# A minibinder against restriction endonuclease subunit S

The starting design is a 69-residue minibinder that lays a helix and a four-stranded sheet against a bacterial restriction endonuclease subunit S, possibly a single domain of that protein. All structures and effects on binding described here come from modeling, and none has been tested in the lab.

Target sequence: MKFELKEVKLQEIANVIDSLHQTPNYSSEGYPMVRVTDIKGGFIKLDNALRVEEKVYKIFTKKYKPQKGDILMTRVGSYGNVALVNTEEDFCLGQNTVVINPKKVDSDFLFYYLQTPIIKKSN

Starting binder: MSQWEIVNRLHRIARKNGGIGRMPIRIDGKLYTEIERFEFDSKGDPVVRIVRRDKKNRVVPVTVIKILI

The two are predicted to dock like this:
């Protein structure tokens, strides 16, 4: 069998959106803000995330609002920890995080593809 | 999780999406939809082998895709 090698940039098959580089004031109520420490593999869990007021939430989602099927990733060199968004709940992203919105690829496939370097490093 | 366990998990997901795999990636105007297998290249980076089927349902090689992060 003869295969041709093709390299595909992630940006060609998904929207890749960096979070704002700001640390907001947190509040006891409001919308979850997902931070680096909340991105631990598996499905994203919002129950224990810090919260921000709606005004802050709107600023942090002005460019893009994370949605179900998206993949969250930490900004740690070339690869970071990932989590899959499997909820309709509204939330925003804190600094040093990225949302990957798949366009031309199955989100579950991409989610597992992105985990391979992380698993390799942990050994 | 070992590399082969990761590959096996990716293969399981690919099978659930309608055959070996469904990864609708447009490259040079072509749409690729069938993943034969996931593997690692010589640098240890993940790659995916893409195939198609001809009129006689035989597996025909197409490409090996590496997603650059």
């Amino acid at each position: 069998m003869k295969f041709e090698l093709k390299e595909v940039k992630l940006q060609e098959i998904a929207n890749v959106i960096d979070s704002l580089h700001q640390t907001p004031n947190y509040s006891s109520e409001g919308y979850p803000m997902v931070r680096v420490t909340d991105i631990k593999g598996g499905f994203i869990k919002l129950d224990n995330a810090l919260r921000v007021e709606e005004k802050v939430y709107k600023i942090f989602t002005k460019k893009y609002k994370p949605q179900k099927g998206d993949i969250l990733m930490t900004r740690v060199g070339s690869y970071g920890n990932v989590a899959l968004v499997n909820t309709e709940e509204d939330f925003c992203l804190g600094q040093n995080t990225v949302v990957i919105n798949p366009k031309k690829v199955d989100s579950d496939f991409l989610f597992y593809y992105l985990q391979t370097p992380i698993i390799k490093k942990s050994n | 999780m070992s590399q082969w366990e990761i590959v096996n998990r990716l293969h399981r997901i690919a099978r659930k999406n309608g055959g070996i795999g469904r990864m609708p990636i447009r490259i040079d105007g072509k749409l690729y939809t069938e993943i034969e297998r996931f593997e690692f290249d010589s640098k240890g980076d993940p790659v995916v082998r893409i195939v198609r089927r001809d009129k006689k349902n035989r597996v025909v090689p197409v490409t090996v895709i590496k997603i650059l992060i």

The binder's fourth strand pairs with the target's N-terminal strand, with Val64, Lys66 and Leu68 making backbone hydrogen bonds along target Glu4 to Leu10. Its helix and other strands cover a largely hydrophobic patch around target Phe109, Tyr112 and Tyr113.

Each candidate is built on the template, the best design so far, and compared with it. Residues belong to the binder unless marked as the target's.

## Candidate 1

Together, p.Pro24Glu, p.Phe38Lys and p.Lys66Val give a large predicted loss. In the template, Pro24 grazes the loop at target Lys104, Phe38 rests on target Phe109, and Lys66 pairs with the target strand. The candidate has no reliable pose. A charge beside an aromatic patch may be costly, but the three effects cannot be separated.

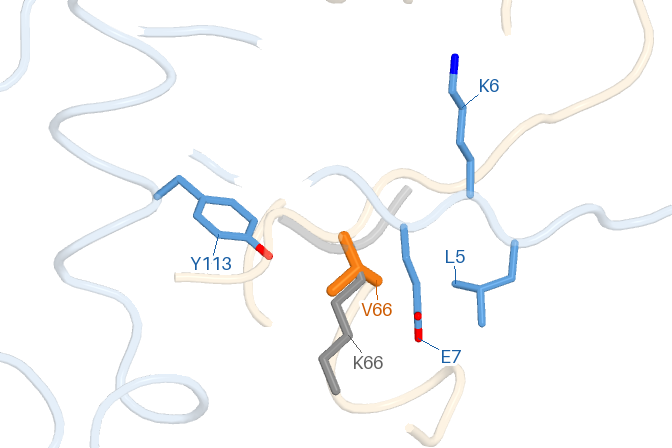
The p.Lys66Val site near target Leu5, Lys6 and Glu7, with the old side chain gray, the new one orange and target residues blue. These views use one predicted model apiece and draw its polar contacts as dashes; some don't hold up in repeat predictions, and the text doesn't count them.

## Candidate 2

On its own, p.Phe38Leu makes no appreciable predicted difference, so the template stays. The smaller leucine loses steady contact with target Phe109, while Val48 now packs against that ring and may compensate.

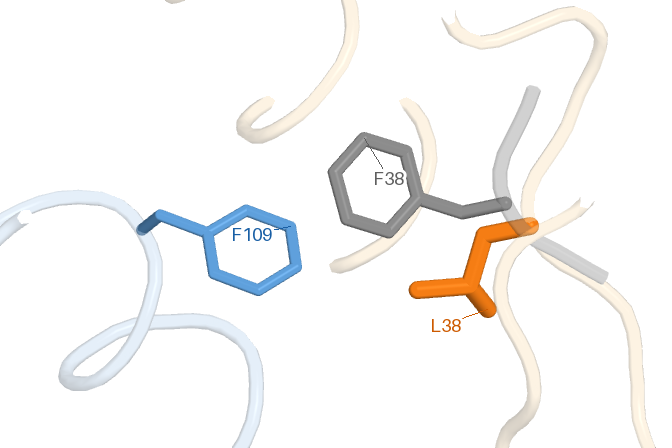
The p.Phe38Leu mutation beside target Phe109.

## Candidate 3

The combination of p.Ile13Ala, p.Phe38Asn and p.Val48Asp brings a predicted loss. All three original side chains touch target Phe109, Val48 only lightly. Shrinking one and making two polar plausibly strips the ring of its hydrophobic cover, though the model finds no dependable pose to confirm this.

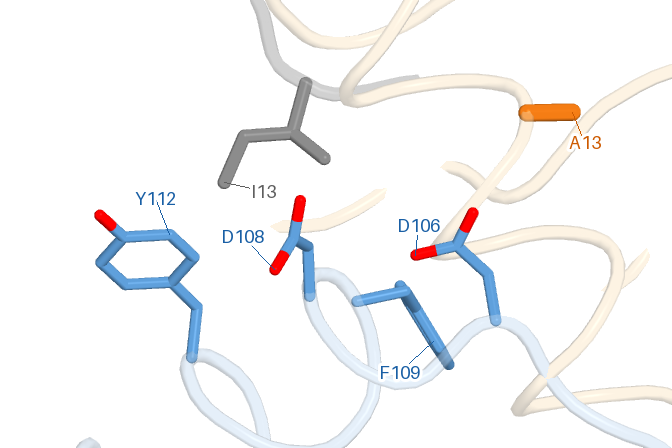
The p.Ile13Ala mutation, overlaid on the template's pose, near target Asp108, Phe109 and Tyr112.

## Candidate 4

With p.Asp28Phe, predicted binding is about level, and the template is kept. Asp28 has no stable partner, whereas phenylalanine reaches target Val8, Glu12, Ile13 and Lys104. Meanwhile the binder helix gives up contacts with target Asp108 and Tyr112, which may cancel the benefit.

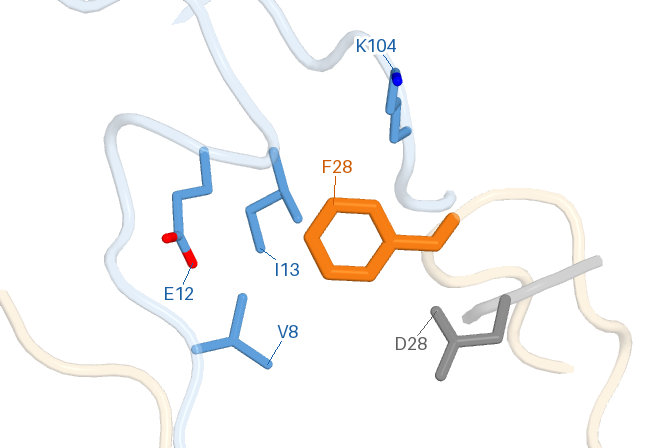
The p.Asp28Phe mutation among target Val8, Glu12, Ile13 and Lys104, with the old binder overlaid on the new pose.

## Candidate 5

A large predicted loss follows p.Met23Phe, p.Ile65Ser and p.Leu68Val. In the template, Met23 meets target Phe109, Ile65 brushes the interface, and Leu68 lies along target Glu7 to Lys9. No convincing complex emerges, so altered contacts cannot be told apart from a disturbed binder sheet.

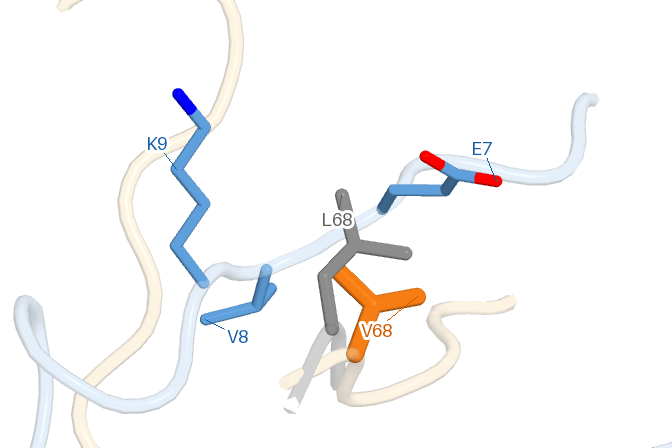
The p.Leu68Val mutation beside target Glu7, Val8 and Lys9.

## Candidate 6

The single mutation p.Ile6Lys yields a predicted gain and becomes the template. Isoleucine packs against target Thr116 and Ile119, while lysine only skims target Ile119 and Asn123. The binder shifts, bringing Ala14 onto target Tyr112 and Ile20 onto target Asp108 and Phe109 as Arg9 and Ile13 lose contacts. The benefit probably lies in this repositioning, since the lysine itself touches so little.

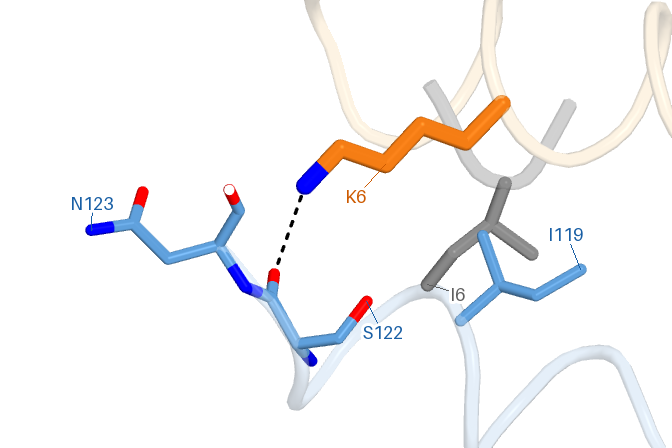
The p.Ile6Lys mutation near target Ile119, Ser122 and Asn123, with the old binder overlaid on the new pose.

## Candidate 7

Combining p.Phe38Met, p.Phe40Tyr and p.Pro61Lys produces a predicted gain, and all three are carried forward. Methionine keeps Phe38's contacts with target Phe109, Tyr112 and Tyr113. Tyrosine stays on target Thr116 but leaves target Lys120. Lys61 trades proline's contact with target Phe3 for a salt bridge to target Glu4. The pose moves again, seating Trp4 on target Val8 and Ile13. Any of these changes could contribute.

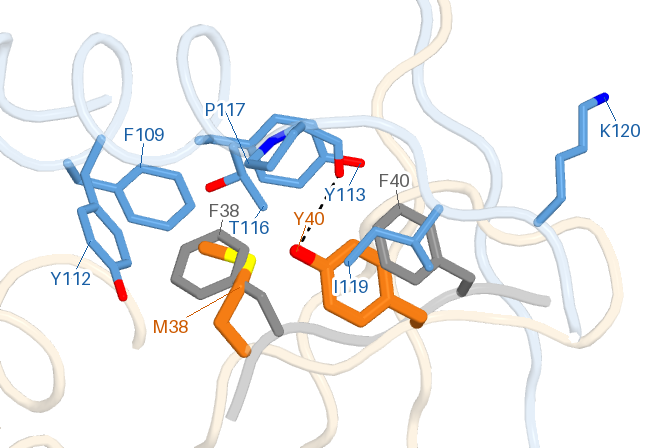
The p.Phe38Met and p.Phe40Tyr mutations near target Phe109, Tyr112, Tyr113 and Thr116.

## Candidate 8

Next, p.Gln3Phe gives a predicted gain and joins the template. Glutamine's hydrogen bond to target Lys6 gives way to packing against the same residue. An aromatic ring can lie along lysine's hydrocarbon stem, which may be worth more than a polar bond that competes with water.

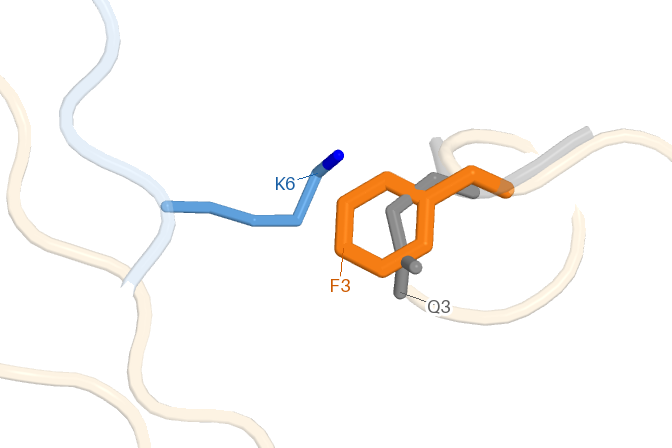
The p.Gln3Phe mutation beside target Lys6.

## Candidate 9

The set p.His11Gln, p.Met38Ile and p.Leu68Met is predicted to be roughly neutral and is not adopted. Gln11 keeps target Phe109 but loses histidine's contacts with target Asp108 and Tyr112. Ile38 stays on the two tyrosines, exchanging target Thr116 for Phe109. Met68 leaves target Glu7 but preserves the strand pairing. Hydrogen bonds from Tyr40 and Gly44 also disappear, so the contacts do not fully explain the tolerance.

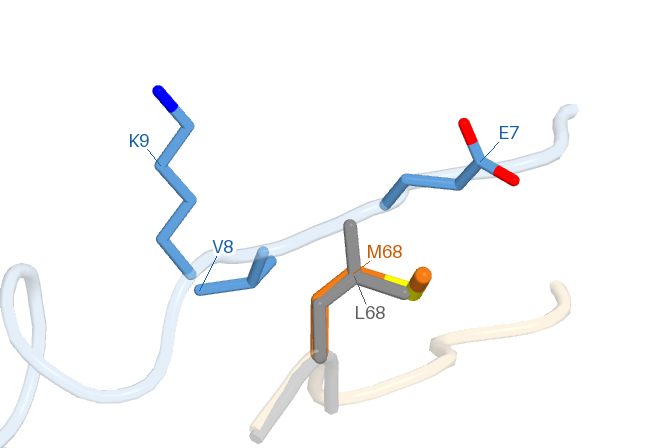
The p.Leu68Met mutation beside target Glu7, Val8 and Lys9.

## Candidate 10

Predicted binding is essentially unchanged by p.Lys61Arg, and lysine stays. Arginine retains the salt bridge to target Glu4 and the packing on target Lys2, although its charge sits close to that lysine's. Either basic side chain appears to serve.

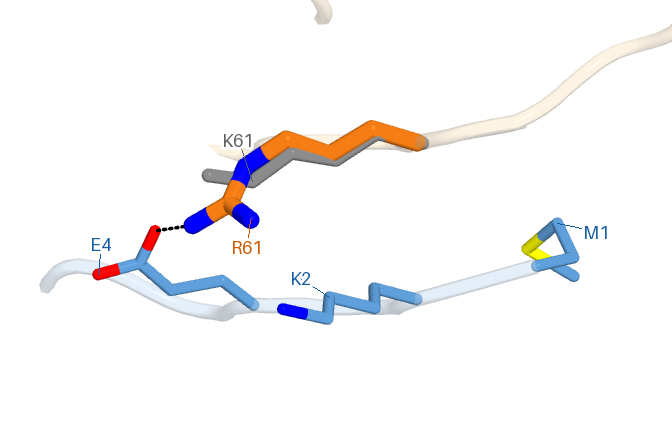
The p.Lys61Arg mutation near target Met1, Lys2 and Glu4.

## Candidate 11

By itself, p.Gly44Asp causes a large predicted loss. Gly44 makes a backbone hydrogen bond with target Ile119, whereas aspartate holds no lasting contact. Met38 also comes off target Tyr112 and Tyr113, and the few new contacts elsewhere do not make up for it. Glycine probably permits a backbone shape or close approach that aspartate cannot match.

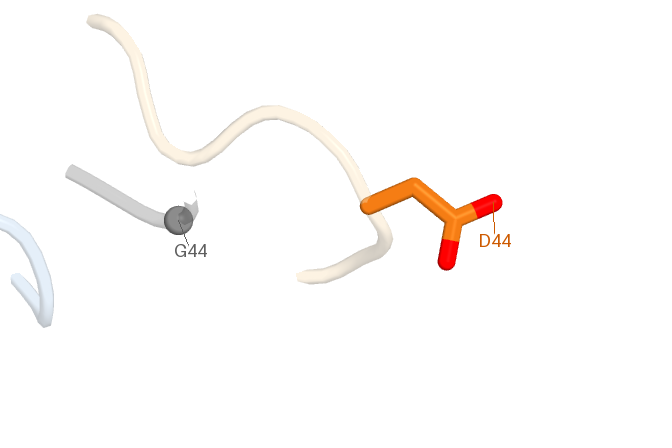
The p.Gly44Asp mutation, with the old binder overlaid on the new pose and no target residue near enough to draw.

## Candidate 12

Introducing p.Asp45Met, p.Lys61Arg and p.Lys66Phe leads to a large predicted loss. Met45 packs on target Ile118, which aspartate only grazes, and Phe66 adds target Glu7 while keeping its backbone bonds. Position 61, however, loses its salt bridge to target Glu4. Arginine alone is tolerated in candidate 10, so suspicion falls on the two new hydrophobic residues or on the combination.

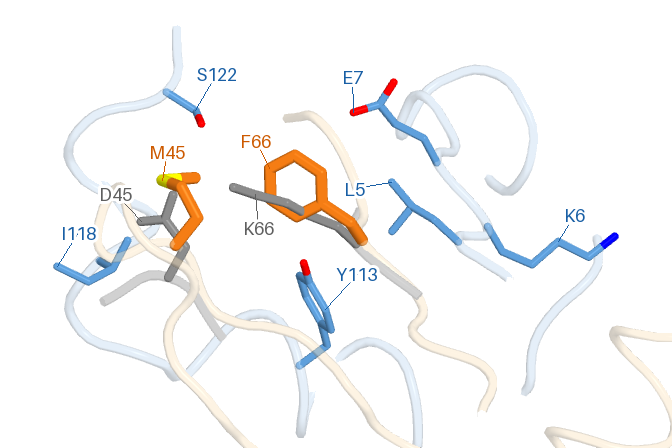
The p.Lys66Phe and p.Asp45Met mutations, with target Lys6, Glu7 and Ile118 among the residues drawn.

## Candidate 13

With p.Tyr40His, p.Asp45Glu and p.Val62Thr comes a predicted gain, making this the template. His40 keeps the hydrogen bond to the backbone of target Pro117 and the packing on target Ile119, but drops target Thr116. Glu45, like aspartate, scarcely reaches target Ile118. Thr62 keeps valine's strand pairing and its contact with target Phe3, as suits a similarly branched residue. These nearly identical contacts leave the gain unexplained.

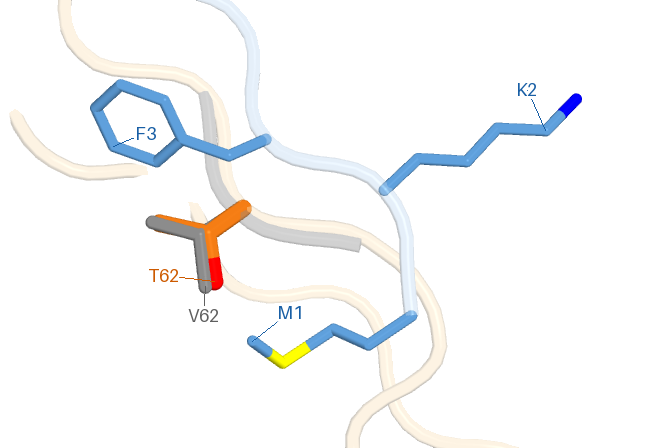
The p.Val62Thr mutation near target Met1, Lys2 and Phe3.

## Candidate 14

The mutations p.Val47Ile, p.Val60Tyr and p.Ile67Glu result in a large predicted loss. In the template, Val47 skims target Tyr113, Val60 pairs with target Lys2, and Ile67 sits among target Leu10, Ile13, Phe109 and Tyr113. The candidate cannot be placed with confidence. Burying glutamate in that hydrophobic pocket is the likeliest cause, though it is not tested alone.

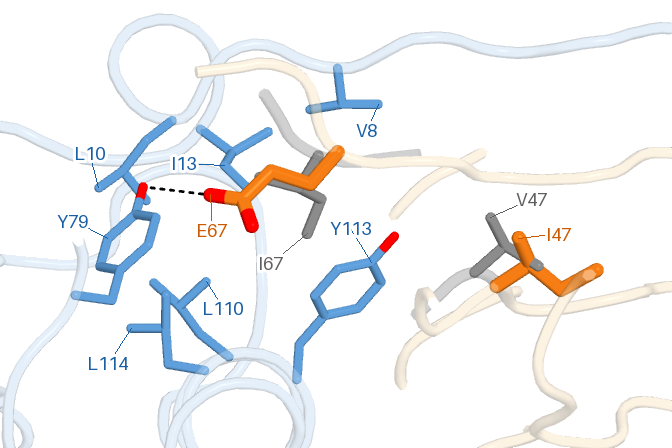
The p.Ile67Glu and p.Val47Ile mutations near target Leu10, Ile13 and Tyr113.

## Candidate 15

There is little predicted change from p.Arg12Tyr, and the template stands. Arginine's salt bridge to target Asp106 goes, and tyrosine finds no steady partner. Asn8 gains a hydrogen bond to the same aspartate, which may make the bridge dispensable.

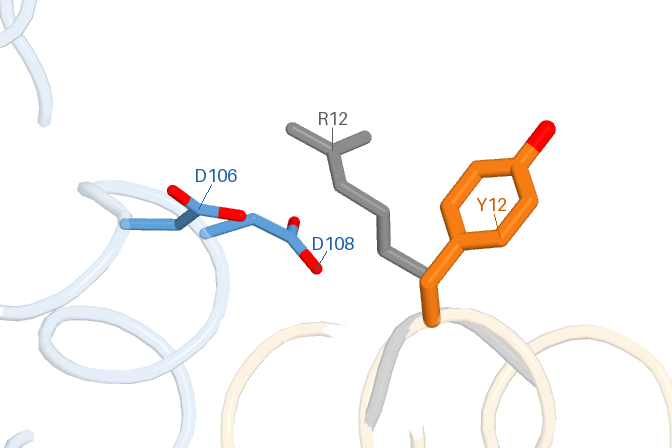
The p.Arg12Tyr mutation near target Asp106 and Asp108.

## Candidate 16

For p.Trp4His, p.His11Met and p.Lys43Ile, the outcome is a large predicted loss. Trp4 spans target Val8, Ile13, Lys104 and Val105, but the smaller histidine only brushes target Lys104. Met11 keeps target Phe109 and Tyr112 while leaving target Asp108, and position 43 remains marginal. Losing tryptophan's broad nonpolar surface is the most plausible reason, although it is not isolated.

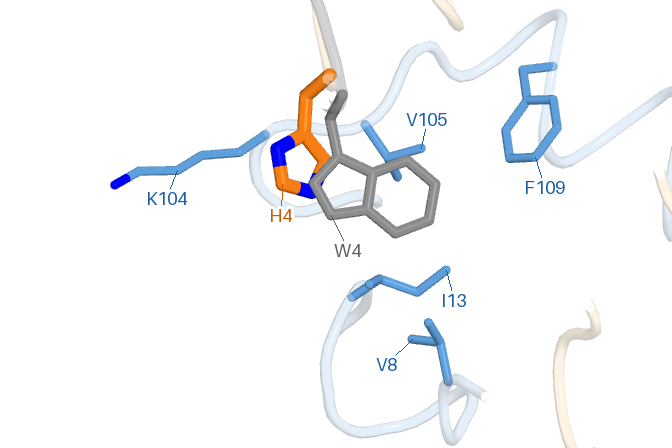
The p.Trp4His mutation near target Val8, Ile13, Lys104 and Val105.

## Candidate 17

Taken together, p.Arg12Pro, p.Val47Met and p.Lys61Glu bring a large predicted loss. Pro12 gives up the bridge to target Asp106, and Met47, like valine, hardly meets target Tyr113. Glu61 replaces attraction to target Glu4 with a like charge. Since candidate 15 tolerates losing the Arg12 bridge, proline's disruption of the helix and the repulsion at position 61 are better suspects.

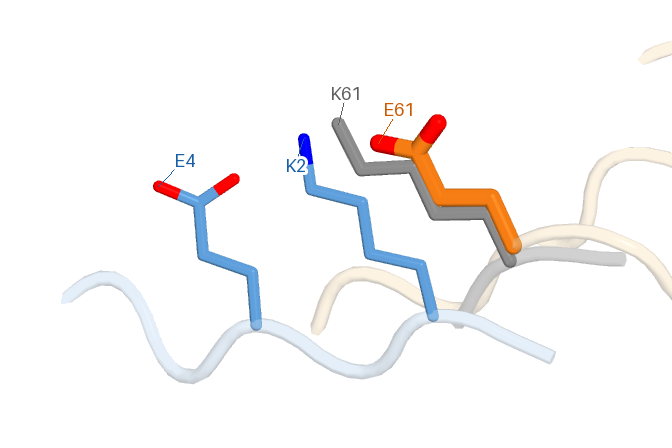
The p.Lys61Glu mutation beside target Lys2 and Glu4.

## The resulting design

Candidate 13 is the best overall, with a confidently modeled interface and a large predicted gain over the start. It carries p.Gln3Phe, p.Ile6Lys, p.Phe38Met, p.Phe40His, p.Asp45Glu, p.Pro61Lys and p.Val62Thr.

Final binder: MSFWEKVNRLHRIARKNGGIGRMPIRIDGKLYTEIERMEHDSKGEPVVRIVRRDKKNRVVKTTVIKILI

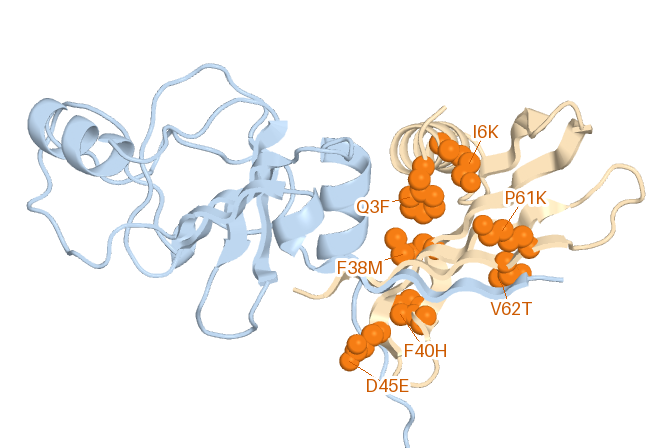
The final complex, with the target pale blue, the binder pale orange and side chains that differ from the start as orange spheres.

## What this target wants

The predictions favor a binder strand that pairs with target Lys2 to Leu10 through positions 60, 62, 64, 66 and 68, with a basic residue at 61 facing target Glu4. They also favor nonpolar cover for the patch around target Phe109, Tyr112 and Tyr113, supplied by Pro46, Val48, Ile67 and a hydrophobic residue at 38, where several shapes are tolerated.

On the helix, the models prefer phenylalanine at 3 against target Lys6, lysine over isoleucine at 6, and probably a large aromatic at 4. The Arg12 salt bridge appears optional. Near target Pro117 and Ile119, they favor a hydrogen-bonding ring at 40 and glycine at 44.

The clearest thing to avoid is aspartate at 44. On weaker evidence from combined mutations, the predictions also disfavor charges in the hydrophobic patch, an acid at 61, proline within the helix, a smaller residue at 4, and hydrophobic replacements at 45 and 66.